# Designing a minibinder against ferrous iron transport protein A

The binder covered a patch of β-strands and neighbouring helices on ferrous iron transport protein A from a Clostridiales bacterium. This surface combined aliphatic side chains, glycines with accessible backbone, and a few charged residues. All structures and binding outcomes described here came from computation, with no experiment behind them.

Target sequence: MPLTLMKPGETHVIRRISGPPDLRQRLGELGFVSGSDVTVVGGLGGDLILLVKGSRIALGQGMARHIHV

Starting binder, a helical protein of 91 residues: MSLAEEIYEEAKEFDGEFAENIYKLASSGKDEILARVAAFLVKVSPSLAPLALKLMKKVKSKEAIEKAISIVENDNDENVKEAVKELKKLQ

This is the structural model for those sequences.
Amino acid sequence: MPLTLMKPGETHVIRRISGPPDLRQRLGELGFVSGSDVTVVGGLGGDLILLVKGSRIALGQGMARHIHV
Amino acid sequence: MSLAEEIYEEAKEFDGEFAENIYKLASSGKDEILARVAAFLVKVSPSLAPLALKLMKKVKSKEAIEKAISIVENDNDENVKEAVKELKKLQ
């Protein structure tokens, strides 16, 4: 399911990253890779705070929609 | 460079769309919006907490400050807890 449907506080395993190659590479550099845990920490106006590999990362909806759990 | 521009430059290290959205909100001039942005930045990263404090100092409405702090004050992250203490000094 898309990450954007997760409730705050939930942790899921990333199954797949979609999108163009450069976007997928950027998400991977931030720690978003298949098999990693991701937690939704909070949100504001479509932007999300995600916890991955011990770091909090803020993403806009355009990038976050490519993370599938 | 303006505070909103400083926030943009730091935020784009995460994501360009996030940075653009935060820049627009930080430029709004509305106390409630600025306070909510400051609280959000505190939750993102310790590196953004100093800018969040500068932004909150521009907020004149104590009600806006209190409402925004209530959103983040129960976060269990140690860096967020520390930043919240600094935000509470502005009340």
């Amino acid at each position: 399911m898309p990450l954007t449907l997760m409730k705050p506080g939930e942790t899921h395993v990333i199954r797949r990253i979609s999108g163009p190659p450069d976007l997928r590479q950027r998400l991977g550099e931030l720690g978003f890779v298949s098999g990693s845990d991701v937690t939704v920490v909070g949100g504001l106006g479509g932007d999300l705070i995600l916890l991955v590999k011990g770091s909090r990362i803020a993403l806009g909806q355009g990038m976050a929609r490519h993370i599938h759990v | 460079m303006s505070l909103a521009e400083e926030i943009y430059e730091e935020a784009k290290e995460f994501d360009g769309e996030f940075a653009e959205n935060i820049y627009k909100l930080a430029s709004s001039g509305k106390d409630e919006i600025l306070a909510r942005v400051a609280a959000f930045l505190v939750k993102v990263s310790p590196s953004l907490a100093p800018l969040a404090l500068k932004l909150m100092k521009k907020v004149k409405s104590k009600e806006a400050i209190e409402k925004a702090i209530s959103i983040v004050e129960n976060d269990n992250d140690e860096n967020v807890k520390e930043a919240v203490k600094e935000l509470k000094k502005l009340q």

In the starting model, the binder's Phe14, Phe18, Phe40 and Val44 covered a hydrophobic patch that included target Ile49, Ile57, Ala58 and Leu59. Around it, binder Asp15 hydrogen-bonded to the backbone of target Gly60, and binder Asp75 paired with target Arg56.

## The strand face and target Arg56

The first design carried V44A, in the binder's third helix, where valine had rested against target Ile49 and Ala58. With this substitution, the binder formed a stronger predicted interaction than the starting design, and V44A was carried forward. Ala44 touched only Ile49, while binder Arg36 gained a hydrogen bond to the backbone of target Gly43 and contact with target Leu44. The smaller side chain may have let the helix settle more closely against the strands.

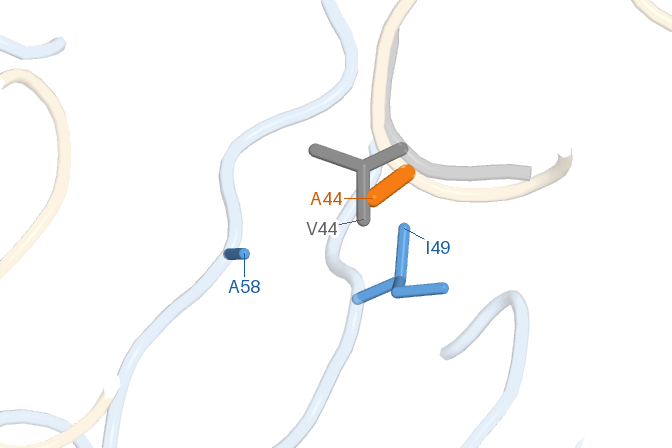
V44A beside target Ile49 and Ala58, with the old side chain in gray, the new one in orange and target residues in blue. Dashes in these pictures mark polar contacts in a single prediction; the text counts only contacts that most of the models share.

D75Q replaced the binder's loop aspartate that formed a salt bridge with target Arg56. The variant was predicted to bind far less tightly than the best design so far. It could not be placed reliably on the target, which suggested that a neutral amide was a poor stand-in for the carboxylate.

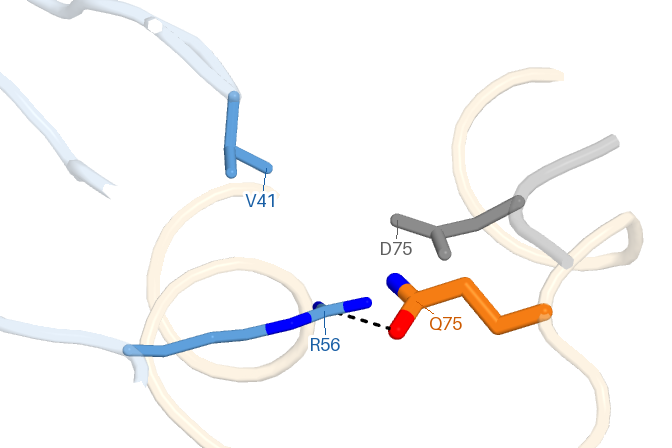
D75Q with target Val41 and Arg56.

D75Y exchanged the same partner of target Arg56 for an aromatic residue. With tyrosine introduced, binding was expected to weaken greatly, and Asp75 stayed. Again no dependable binding geometry emerged, and the missing negative charge was the likely common cause.

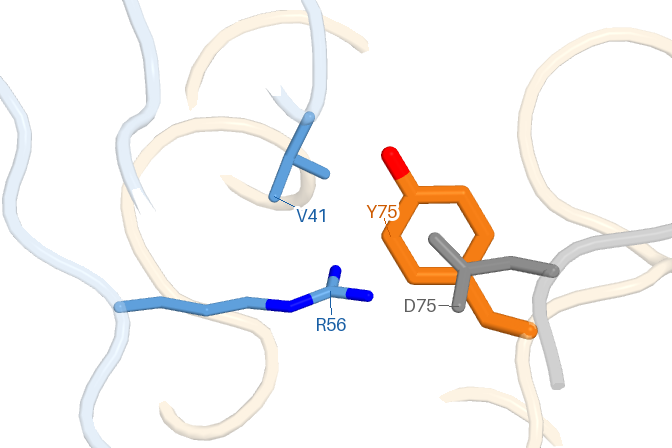
D75Y laid onto the earlier design's pose, with target Val41 and Arg56.

## The first helix and the aromatic core

E13F changed a glutamate in the binder's first helix that only grazed target Arg26. Given this substitution, the variant was expected to surpass the best design so far, and it was kept. Phe13 made no persistent target contact, although the backbone of binder Phe14 gained a hydrogen bond to Arg26. Direct contacts from the new ring did not explain the improvement.

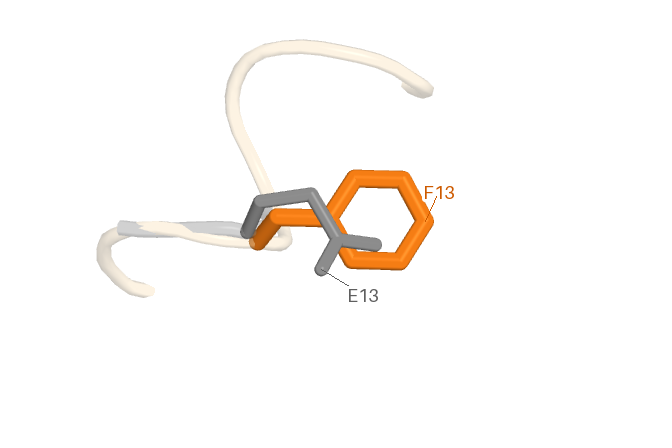
E13F, with no target residue close enough to be drawn.

F14L+F18Y altered binder Phe14, which touched target Ile57 and bonded to Arg26 through its backbone, and binder Phe18, which lay against target Asp47 and Ala58. In the prediction, the best design so far remained much the better binder. Tyr18 kept its neighbours, but Leu14 only brushed the target and lost the hydrogen bond. Looser packing may have contributed, though the paired substitutions left the cause open.

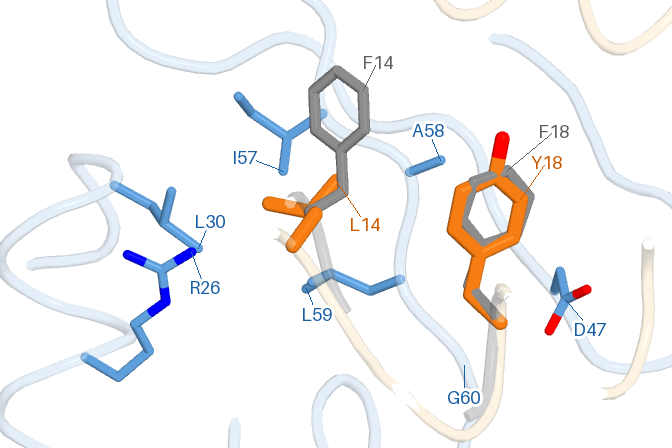
F14L+F18Y among target Arg26, Leu30, Asp47, Ile57, Ala58 and Leu59.

F40N+A44W changed two residues of the third helix: Phe40, which spanned target Gly43, Leu44, Asp47 and Ile49, and Ala44, which touched target Ile49. Carrying both, the binder formed a far weaker modelled interaction than the best design so far. No reliable complex was found. Losing a broad ring, crowding a small site with tryptophan, or both could have been responsible.

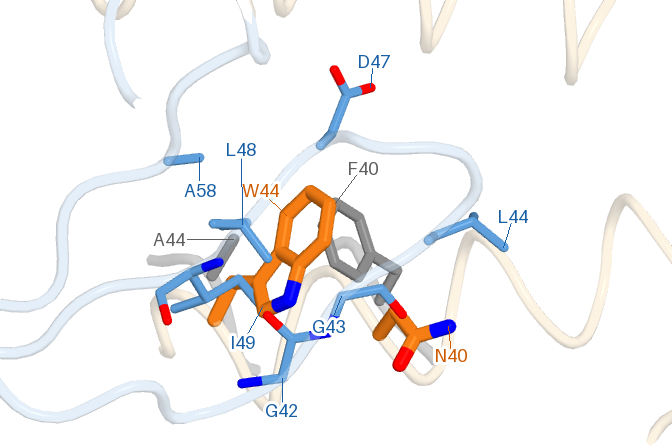
F40N+A44W laid onto the earlier design's pose, with target Gly43, Leu44, Asp47, Ile49 and Ala58.

F14Q+F40Y replaced the binder's ring beside target Ile57 and added a hydroxyl to the one over target Gly43, Leu44, Asp47 and Ile49. This variant was predicted to bind much less tightly than the best design so far. Gln14 hydrogen-bonded to the backbone of target Ala58, and Tyr40 to that of target Asp47, but binder Arg36 lost its hold on Gly43 and Leu44. The new polar bonds apparently did not repay the lost contacts and the cost of shedding water.

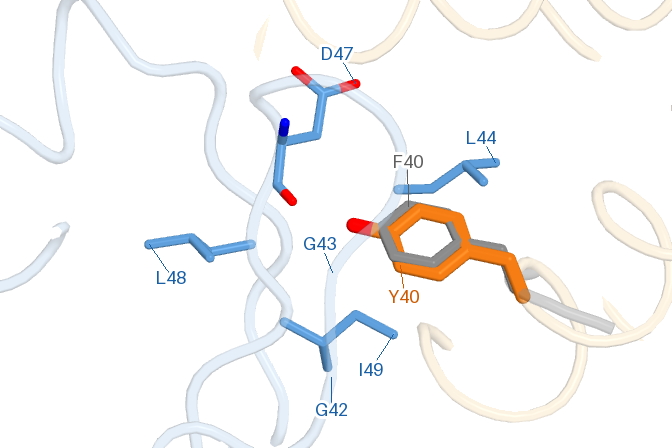
F40Y with target Gly43, Leu44, Asp47 and Ile49.

## The second helix and the polar rim

Y23K+L25K put lysines into the binder's second helix, where Tyr23 had no lasting target contact and Leu25 touched target Leu44. With the pair introduced, binding was computed to improve, and both joined V44A and E13F. Lys23 stayed off the target, while Lys25 still lay against Leu44. Binder Phe18 gained contact with target Leu59, and binder Phe14 lost its backbone bond to target Arg26. A small shift in seating may have helped, but neither lysine could be credited alone.

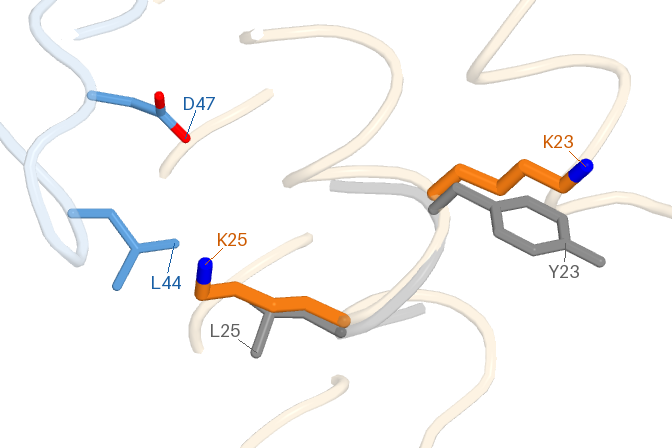
Y23K+L25K with target Leu44 and Asp47.

D15S+N21E changed binder Asp15, a loop residue that bonded to the backbone of target Gly60 and touched Leu59 and Met63, and binder Asn21, which hydrogen-bonded to target Asp47. The variant was expected to fall far short of the best design so far. Its position on the target was uncertain. Serine may have been too short to replace the aspartate, and glutamate may have been repelled by Asp47.

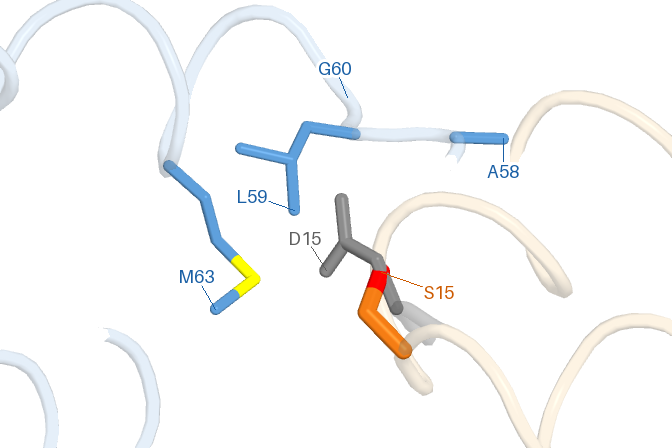
D15S with target Ala58, Leu59, Gly60 and Met63.

F13Q replaced binder Phe13, whose backbone by then hydrogen-bonded to target Arg26. With this change, the best design so far was roughly matched in predicted binding, and Phe13 stayed. Gln13 kept the backbone bond, suggesting that the position did not need a ring.

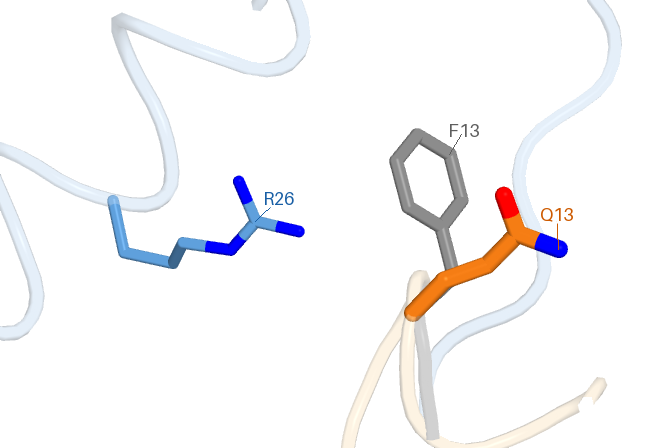
F13Q beside target Arg26.

D75E lengthened the binder's acidic partner of target Arg56 by a methylene group. Carrying it, the binder formed a weaker predicted interaction than the best design so far. The salt bridge survived, but binder Asp77 no longer rested against Arg56, while binder Lys43 traded its closeness to Arg56 for contact with target Ile49. The loss was smaller than with glutamine or tyrosine, so charge seemed to matter most, with aspartate's shorter reach giving the better fit.

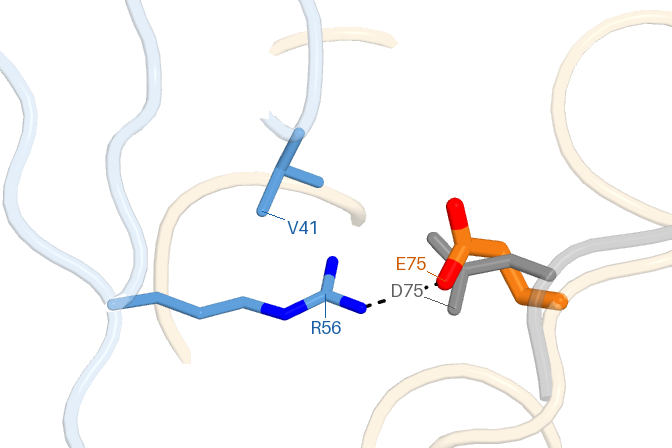
D75E with target Val41 and Arg56.

## The hydrophobic patch and its borders

A44E placed a carboxylate where the binder's alanine touched target Ile49. The variant was predicted to bind far less tightly than the best design so far. It had no well-defined placement, probably because a longer, charged side chain suited this tight nonpolar site poorly. That reading agreed with alanine's advantage over valine.

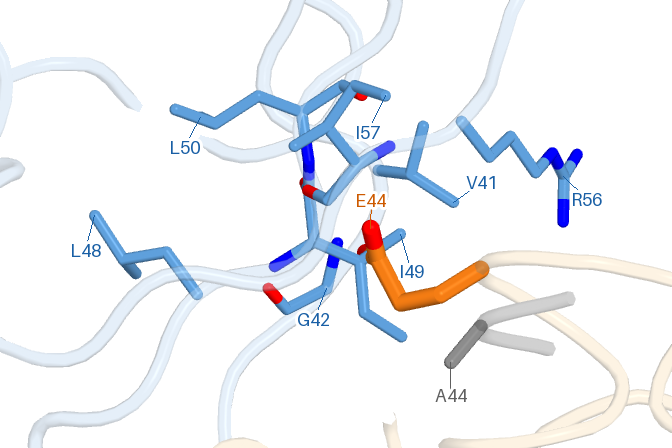
A44E laid onto the earlier design's pose, with target Val41, Ile49, Arg56 and Ile57.

F18N+F40H replaced binder Phe18, over target Asp47, Ala58 and Leu59, and binder Phe40, over target Gly43, Leu44, Asp47 and Ile49. With both introduced, binding was expected to weaken sharply. The model gave no trustworthy arrangement, plausibly because the more polar residues removed much of the binder's hydrophobic face.

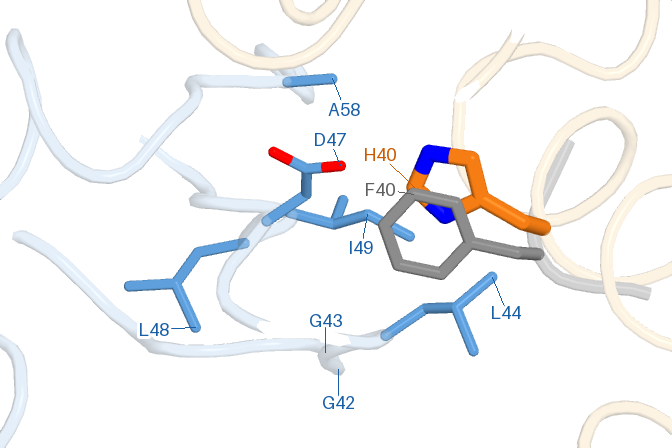
F40H laid onto the earlier design's pose, with target Gly43, Leu44, Asp47 and Ile49.

F13W enlarged the binder residue whose backbone bonded to target Arg26. Given tryptophan, the variant was expected to about equal the best design so far, and Phe13 was retained. The backbone bond persisted. Since phenylalanine, glutamine and tryptophan fared alike, the earlier gain may have come from removing glutamate.

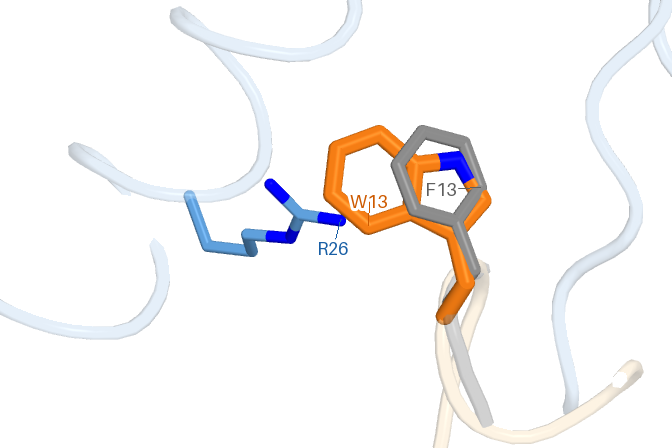
F13W beside target Arg26.

D15A trimmed the binder's loop aspartate that met target Leu59, Gly60 and Met63. This left the best design so far as the better predicted binder by a wide margin. Ala15 touched Met63 and made a backbone-to-backbone bond with Gly60. Binder Val37 gained contact with target Leu44, but binder Phe13, Phe14 and Glu17 lost their respective contacts with target Arg26, Ile57 and Gly60. The aspartate side chain probably helped hold this whole stretch in place.

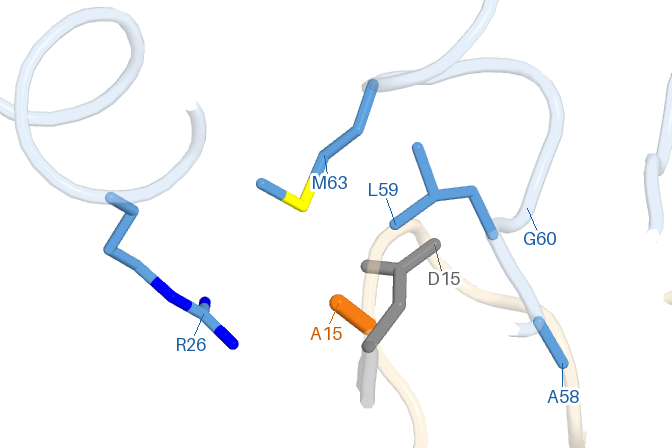
D15A with target Arg26, Ala58, Leu59, Gly60 and Met63.

F18Y, now on its own, added a hydroxyl to the binder's ring over target Asp47, Ala58 and Leu59. Carrying it, the binder formed a weaker computed interaction than the best design so far. Tyr18 touched the same residues, so the contacts did not explain the loss, though partly burying a hydroxyl may have been costly.

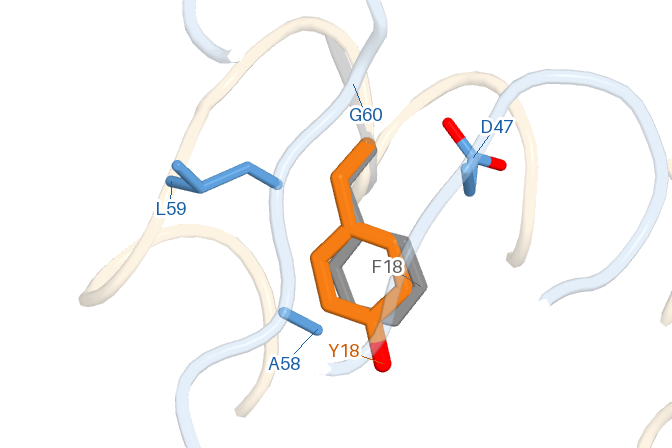
F18Y with target Asp47, Ala58, Leu59 and Gly60.

F18H put a smaller, more polar ring in place of that same phenylalanine. The variant was predicted to bind less tightly than the best design so far, and Phe18 stayed. His18 kept the same neighbours and hydrogen-bonded to target Asp47. Binder Phe40 shifted from target Asp47 to Ala58, binder Phe14 reached target Leu30, and binder Glu17 lost its bond to the backbone of target Gln61. As with tyrosine, the site appeared to prefer a wholly nonpolar ring.

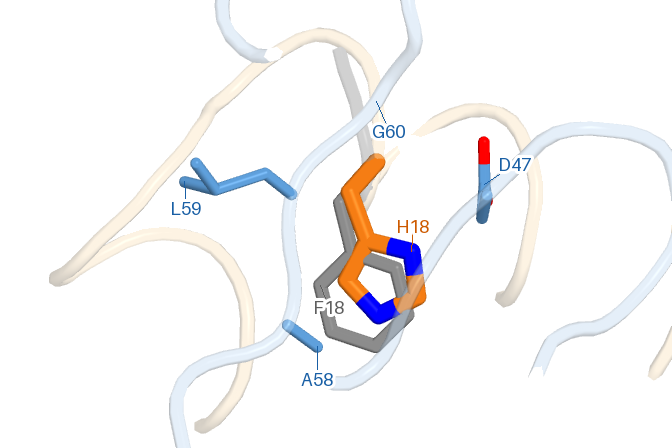
F18H with target Asp47, Ala58, Leu59 and Gly60.

## The whole interface

The best design overall carried E13F+Y23K+L25K+V44A. It was predicted to bind far better than the starting design, and its interface was modelled with confidence.

Final sequence: MSLAEEIYEEAKFFDGEFAENIKKKASSGKDEILARVAAFLVKASPSLAPLALKLMKKVKSKEAIEKAISIVENDNDENVKEAVKELKKLQ

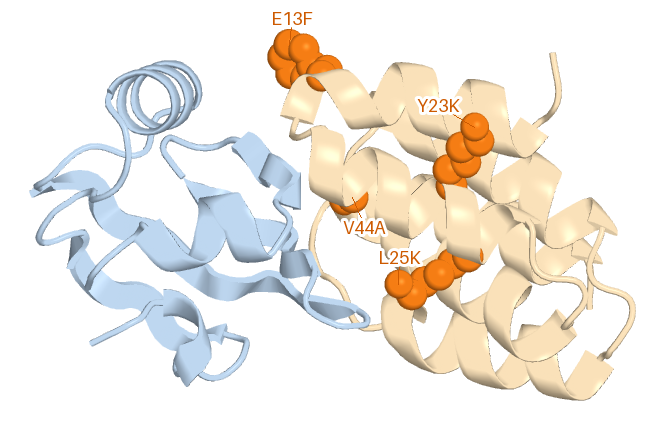
The final complex, with the target in pale blue, the binder in pale orange and side chains that differ from the start as orange spheres.

The predictions favored a nonpolar binder face over the target's strands, with phenylalanines at positions 14, 18 and 40 and a small alanine at 44 against target Ile49. The evidence was most direct for 18 and 44, since 14 and 40 were changed only in paired substitutions. Around that face, they favored aspartate at binder position 15 for the backbone of target Gly60, and at 75 for target Arg56. Binder position 13 accepted each neutral residue tried, and lysines at 23 and 25 were favored as a pair.

The changes to avoid, by these predictions, were bulk or charge at binder position 44, trimming Asp15, and neutralizing or lengthening Asp75. Designs with polar replacements for the core phenylalanines were also disfavored, even when they added hydrogen bonds.